Q: The target is the archaeal ParE toxin of the parDE type II toxin-antitoxin system: MFALQLSRTAQRALDKLPPNIARKIFTHLEELKRDPYRPRPLVDIAPVAGSENMYRLRVGKLRVEYEVDEKINIIKLLKIFSKKRKSDYR

The starting antibody Fv, numbered sequentially along each chain, is: VH: QVQLVQSGAEVKKPGSSVKVSCRASGGSFNNYAISWVRQAPGQGLEWMGGIIPINGRTHYAQKFQGRVTITADASTSTAYMELSSLRSEDTAVYYCARALGPILSYRHFLPGALAYWGQGTLVTVSS VL: AIRMTQSPSSVSASVGDRVTITCRASQSVGILLAWYQQKPGKAPKLLIYSASYLQSGVPSRFSGSGSGTDFTLTISSLQPEDFATYYCQQSFYSEATFGPGTKVDIK

Modelled complex:
């Protein structure tokens, strides 16, 4: 099972979320820790275009960008942001 | 090895207060939530509240809101729980426990799974 | 706070039996559910976290399953040292809640 490591940016974004949304994110992240590569219920993921080692987890309107460091068994959460406009998907 | 050592048993009169200490050793203190859980004789486990030691943010179970105060002192790696206006039904063993995983949010309290437990402190409330 | 229930409230079983304990939450808790073992006079011991993950040092005869509102703890082959009370606990909400416990007696 992987451990989570939050960037300062991701941590600040998480802290600003409403409690019910934050709890939803925590549930998805706990499932992600089991296997950060395999899509499944609670793990709606895809690789980030233009990057070989970054992934994006979808939770409703929110996106969690992360990368996996298998050498130390860590998922690095890089940023959390909301889908507001179609340009946010580029 | 993470260890949690609590203060000794106490006998209290109704209407008084009790403050139980919980000293952590063998691991990081600031980055893990601390919870307080009690168990009355012959009864189940009851979560009372918890604290994020690094910023002092607390969350209390609604049942204890207004009577419980949880604090932490990072310099001594010690958490405290104070319960006021004691009644006979507050007779219980009081445990401190530390979360398995580190804090993910400094604003949203998460109790987590409780991996490390103190030995418990018996508080007896009688006249 | 959400309600947690456990079934059965107690069970008597023989060494070698398969024992199943269920836990139900009044609202979904996702997979944020833990199981504890408690022996008389001792602090609880974490067995299972995140519904199905074994805590370090816990024998493999213990397993957990479930998500949402329904969860199960299974002891595949009961041993004499498994006589204890078992509690579930949700950590989805900021106010954690324990189930009422299931007492397992060995005969």
């Amino acid at each position: 099972m992987f451990a989570l490591q939050l960037s300062r940016t991701a941590q600040r974004a998480l802290d600003k979320l409403p409690p019910n949304i934050a709890r939803k994110i925590f549930t998805h992240l706990e499932e992600l820790k089991r296997d950060p590569y395999r899509p499944r219920p609670l793990v709606d993921i895809a690789p980030v275009a233009g990057s070989e080692n970054m992934y994006r987890l979808r939770v409703g309107k929110l996106r969690v960008e992360y990368e996996v460091d298998e050498k130390i068994n860590i998922i690095k959460l890089l940023k959390i942001f909301s889908k507001k406009r179609k340009s946010d998907y580029r | 090895q993470v260890q949690l050592v609590q203060s000794g048993a106490e006998v209290k009169k109704p209407g008084s207060s009790v403050k139980v200490s919980c000293r952590a050793s063998g691991g990081s203190f600031n980055n893990y939530a601390i919870s307080w859980v009690r168990q009355a004789p012959g009864q189940g486990l009851e979560w009372m509240g918890g604290i994020i030691p690094i910023n002092g943010r607390t969350h209390y179970a609604q049942k204890f809101q207004g009577r419980v105060t949880i604090t932490a002192d990072a310099s001594t790696s010690t958490a405290y729980m104070e319960l006021s206006s004691l009644r006979s039904e507050d007779t219980a063993v009081y445990y401190c426990a530390r979360a398995l995983g580190p804090i993910l949010s400094y604003r949203h309290f998460l109790p987590g799974a409780l991996a490390y437990w103190g030995q418990g402190t018996l508080v007896t409330v009688s006249s | 706070a959400i309600r947690m229930t456990q079934s059965p409230s107690s069970v008597s079983a023989s060494v070698g039996d398969r024992v199943t304990i269920t836990c139900r939450a009044s609202q979904s808790v996702g997979i944020l559910l833990a199981w504890y073992q408690q022996k008389p006079g001792k602090a609880p011991k974490l067995l299972i976290y995140s519904a199905s993950y074994l805590q370090s040092g816990v024998p493999s005869r213990f397993s957990g399953s479930g998500s949402g509102t329904d969860f199960t703890l299974t002891i595949s082959s009961l041993q004499p040292e498994d006589f204890a009370t078992y509690y579930c606990q949700q950590s989805f909400y900021s106010e954690a809640t324990f189930g009422p416990g299931t007492k397992v007696d060995i005969k």

A: Nothing here is measured; every structure and every effect on binding is a model's prediction.

Q: Up, down or flat: how does light-chain G30→S + F92→Y affect predicted binding?

A: Flat. Serine rests against target T27, which glycine only grazes, and tyrosine lies against target R23 just as phenylalanine does. Light-chain I31 also reaches target L42, but the added contact brings no clear benefit, and the starting design stays.

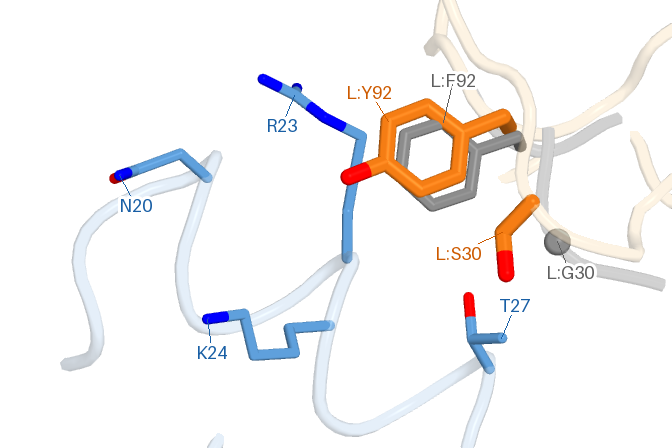
Light-chain G30→S + F92→Y near target N20, R23, K24 and T27, with old side chains gray, new ones orange and target residues blue. Here and below, any dashes link polar atoms that lie close in one sampled model; the discussion ignores those that don't recur across predictions.

Q: What's the verdict on heavy-chain R107→N + light-chain F92→Y?

A: Neutral, with modelled binding about the same. Asparagine keeps arginine's contact with target D15 and adds a hydrogen bond to its backbone, while the ring at 92 still meets target R23. Neither change is kept.

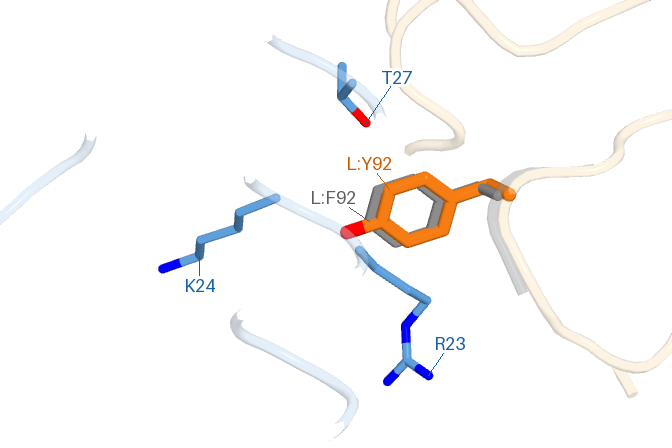
Light-chain F92→Y beside target R23, K24 and T27.

Q: Suppose heavy-chain Y106→L + light-chain S50→R were present. Would the antibody become a poorer binder?

A: Yes, a far poorer one, by prediction. Originally, Y106 touches target Q11 and hydrogen-bonds through its backbone to D15, while S50 hydrogen-bonds to target E30 and R34. The mutant cannot be placed reliably. Arginine may crowd serine's site or repel R34, but this pair alone cannot assign blame.

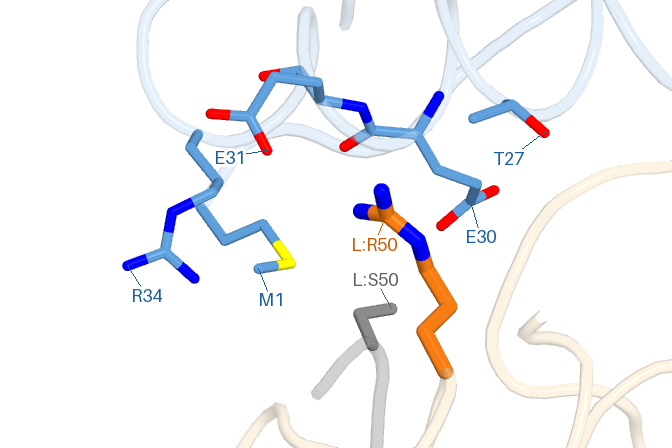
Light-chain S50→R with target M1, T27, E30, E31 and R34.

Q: Does light-chain I31→E + S52→W send binding up, down or nowhere?

A: Sharply down, the model predicts. I31 normally lies against target E30 and E31, and S52 hydrogen-bonds to target R34. The new contacts are uncertain, though a glutamate could repel those two acids, and tryptophan lacks serine's small hydroxyl. Both changes are dropped.

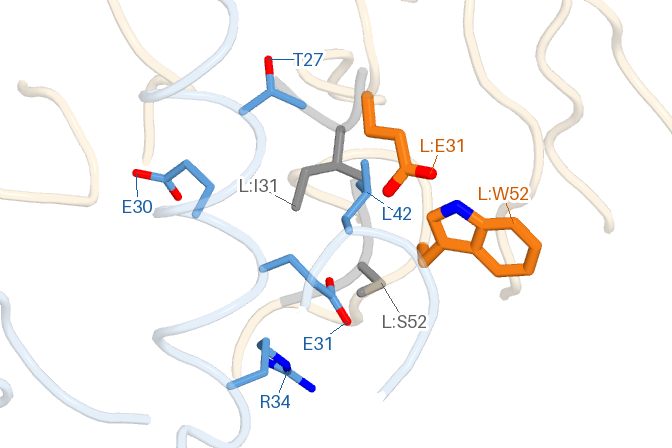
Light-chain I31→E + S52→W with target T27, E30, E31, R34 and L42.

Q: How does heavy-chain Y106→F fare?

A: Predicted binding is essentially unchanged. Phenylalanine preserves both the contact with target Q11 and the backbone hydrogen bond to D15, so the hydroxyl seems dispensable. Tyrosine stays.

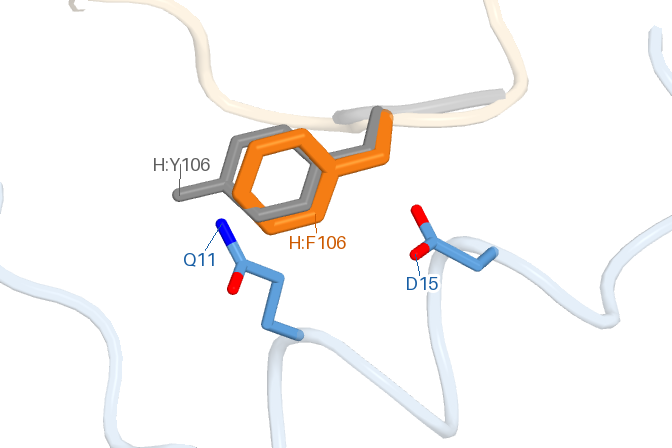
Heavy-chain Y106→F beside target Q11 and D15.

Q: Would light-chain F92→N make a poorer binder?

A: Yes, it is predicted to. Asparagine in this CDR-L3 position still touches target R23 and even adds a hydrogen bond to T27. A broad ring probably covers arginine's long side chain better than a small amide can.

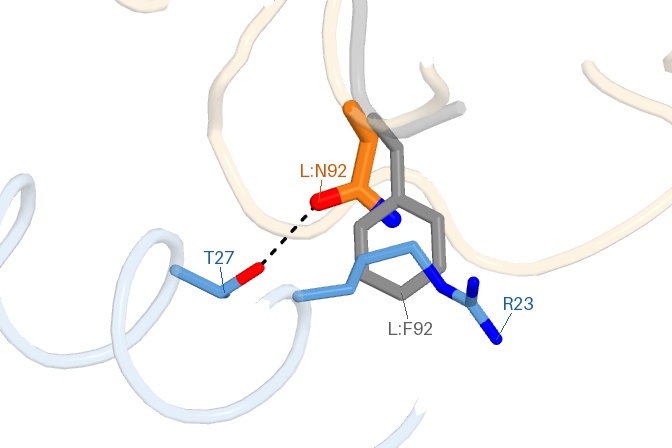
Light-chain F92→N beside target R23 and T27.

Q: Up, down or flat for heavy-chain S105→R?

A: Down, with a large predicted loss. Serine hydrogen-bonds to target D15, whereas the mutant has no dependable bound arrangement. Although arginine complements aspartate's charge, it may simply be too long for this part of CDR-H3.

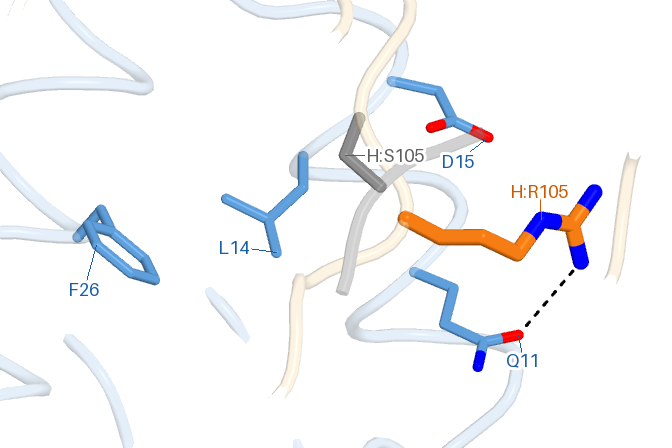
Heavy-chain S105→R with target Q11, L14, D15 and F26.

Q: What's the verdict on heavy-chain R107→I?

A: Favourable: computed binding improves, making this the best design so far. Isoleucine sits against target D15 as arginine does, and neighbouring heavy-chain H108 gains a hydrogen bond to the D15 backbone. The branched side chain may steady the loop in a way that arginine and asparagine do not.

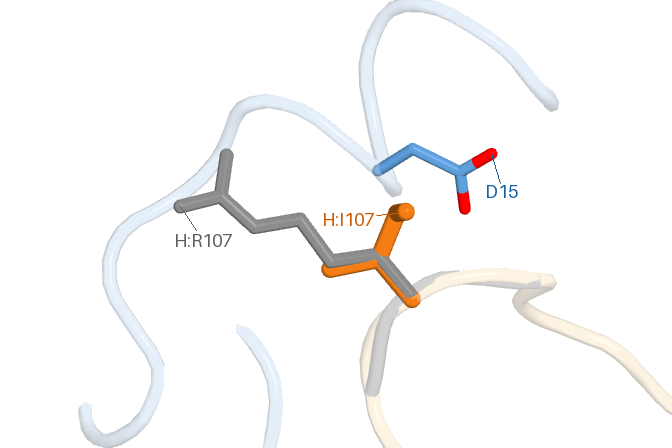
Heavy-chain R107→I beside target D15.

Q: Suppose light-chain Y53→S is added to that design. Does binding suffer?

A: No, it is expected to improve, and the change is carried forward. Tyrosine in this CDR-L2 position touches target M1 and R34; serine touches only M1. The lost contact does not itself explain the gain, though the ring may have been crowding R34.

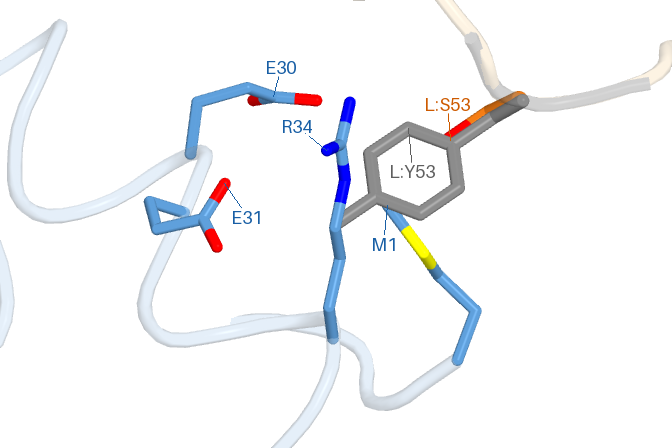
Light-chain Y53→S with target M1, E30, E31 and R34.

Q: Which way does heavy-chain I107→P + light-chain Y49→W move binding?

A: Far down in the prediction. In the best design so far, I107 meets target D15 and framework residue Y49 meets target M1, but the mutant's placement is unreliable. Proline could distort CDR-H3, or tryptophan could be too bulky; their effects cannot be separated.

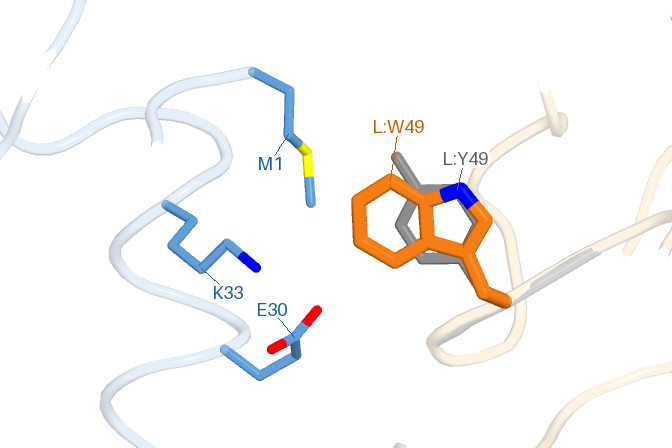
Light-chain Y49→W, overlaid on the earlier design's pose, with target M1, E30 and K33.

Q: And the verdict on light-chain F92→Y alone?

A: Neutral for predicted binding. Either ring lies against target R23, and the extra hydroxyl appears to add little. Phenylalanine is retained.

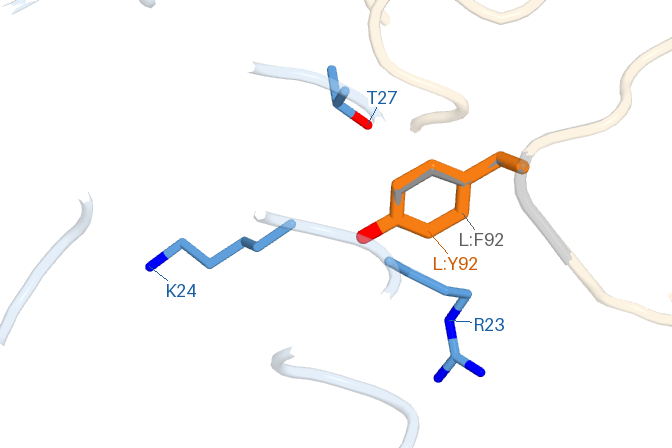
Light-chain F92→Y near target R23, K24 and T27.

Q: With heavy-chain Y106→L + light-chain A51→V, would the antibody bind less well?

A: No, it is predicted to bind better, and both changes join the best design so far. Leucine keeps tyrosine's contacts with target Q11 and D15, while valine, like alanine, only brushes target R34. Heavy-chain L104 now also reaches target L6. Neither change can take sole credit, but leucine's acceptability here points to light-chain S50→R as the likelier problem in the earlier pairing.

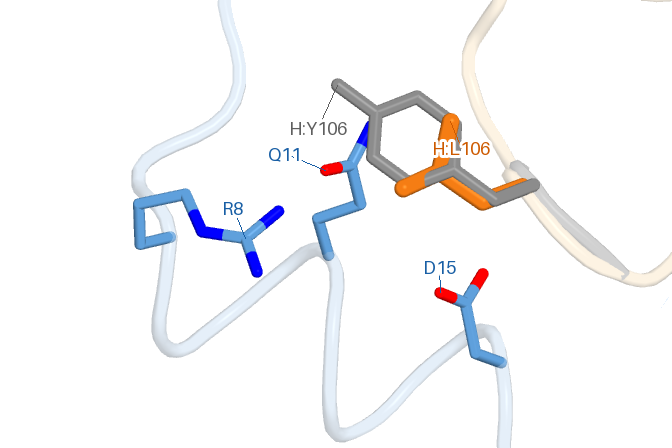
Heavy-chain Y106→L with target R8, Q11 and D15.

Q: Is binding up, down or flat with heavy-chain L104→F?

A: Down steeply, as modelled. Leucine nestles against target L4, L6 and F26, with a backbone hydrogen bond to Q11. Phenylalanine touches only L14 and F26. Heavy-chain S105 also loses its contact with target L14, and heavy-chain H108 its hydrogen bond to that residue. New contacts from light-chain L32 and F92 do not compensate. The ring probably fits this hydrophobic patch poorly and displaces the loop.

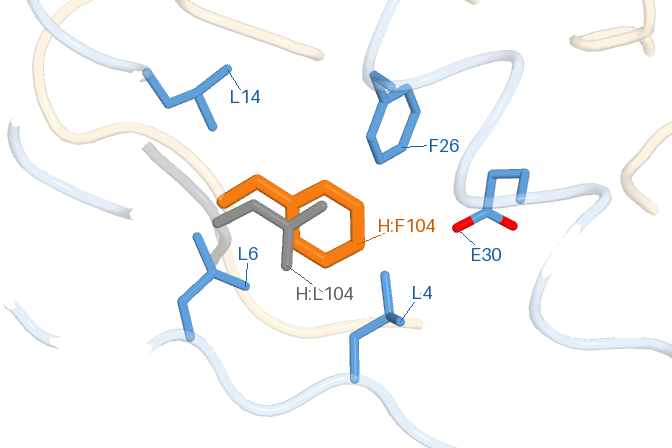
Heavy-chain L104→F among target L4, L6, L14, F26 and E30.

Q: What's the verdict on heavy-chain G101→S + light-chain G30→E?

A: Neutral: expected binding hardly moves. Serine adds a hydrogen bond to target K33 where glycine has no lasting contact, and glutamate meets target T27 more fully. Heavy-chain S105 also reaches target F26. These additions do not explain the level result, and neither change is kept.

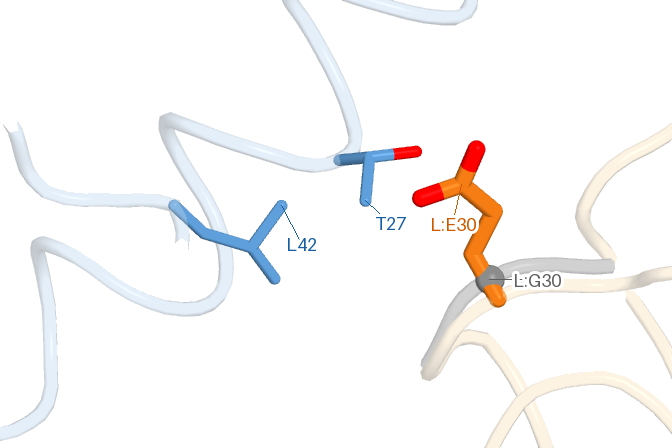
Light-chain G30→E beside target T27 and L42.

Q: Suppose light-chain L32→M were present. Would that make a poorer binder?

A: No, about as good as before in the model. Both hydrophobic side chains lean on target E30, so methionine seems to do the same job. Leucine stays.

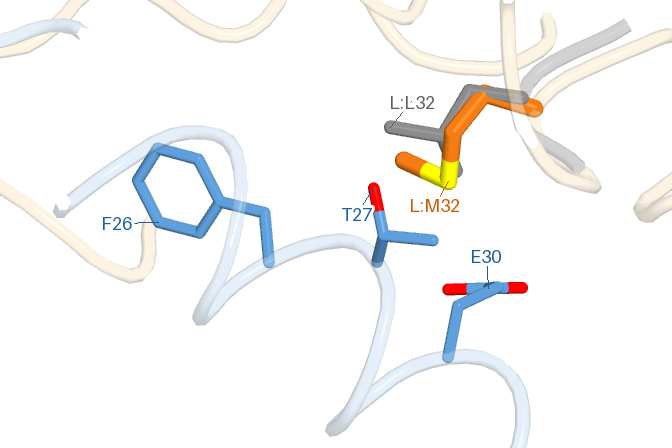
Light-chain L32→M with target F26, T27 and E30.

Q: Up, down or flat for light-chain G30→H + F92→W?

A: Down, by a wide predicted margin. Histidine, like glycine, scarcely reaches target T27. Tryptophan keeps the contact with target R23, adds a backbone hydrogen bond to it and touches K24. However, heavy-chain L104 loses its hydrogen bond to target Q11, and heavy-chain H108 loses those to target L14 and D15. Extra light-chain bulk may tilt the antibody and loosen CDR-H3.

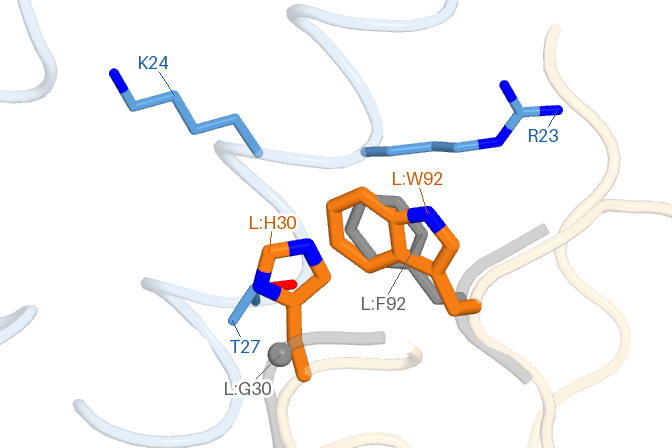
Light-chain G30→H + F92→W beside target R23, K24 and T27.

Q: Which design comes out best overall?

A: The one with heavy-chain Y106→L + R107→I and light-chain A51→V + Y53→S. It is predicted to bind far better than the start, with a confidently modelled interface.

Its sequence is: VH: QVQLVQSGAEVKKPGSSVKVSCRASGGSFNNYAISWVRQAPGQGLEWMGGIIPINGRTHYAQKFQGRVTITADASTSTAYMELSSLRSEDTAVYYCARALGPILSLIHFLPGALAYWGQGTLVTVSS VL: AIRMTQSPSSVSASVGDRVTITCRASQSVGILLAWYQQKPGKAPKLLIYSVSSLQSGVPSRFSGSGSGTDFTLTISSLQPEDFATYYCQQSFYSEATFGPGTKVDIK

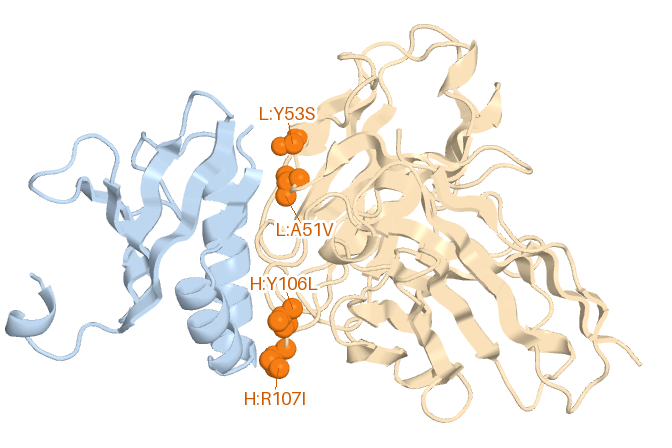
The final complex, with the target pale blue, the antibody pale orange and side chains that differ from the start as orange spheres.

Q: What does this target want from a binder?

A: The predictions favour a closely fitted CDR-H3. On the heavy chain, that means leucine at 104 against target L4, L6 and F26, a small serine at 105 bonding to D15, and L110 against F26. Heavy-chain H108 hydrogen-bonds to the backbone of target L14, D15 and L17. Position 106 accepts leucine or an aromatic ring, and 107 does best with isoleucine.

On the light chain, they favour serines at 50 and 52 for hydrogen bonds with target E30 and R34, a small residue at 53, hydrophobic side chains at 31 and 32, and phenylalanine or tyrosine at 92, which joins Y93 against target R23.

They argue against extra bulk at heavy-chain 104 and 105 and asparagine at light-chain 92. From paired changes only, they also caution against proline at heavy-chain 107, an acid at light-chain 31, and larger residues at light-chain 49, 50, 52 and 92. Preserving the CDR-H3 contacts appears to matter more than adding new ones at the edge.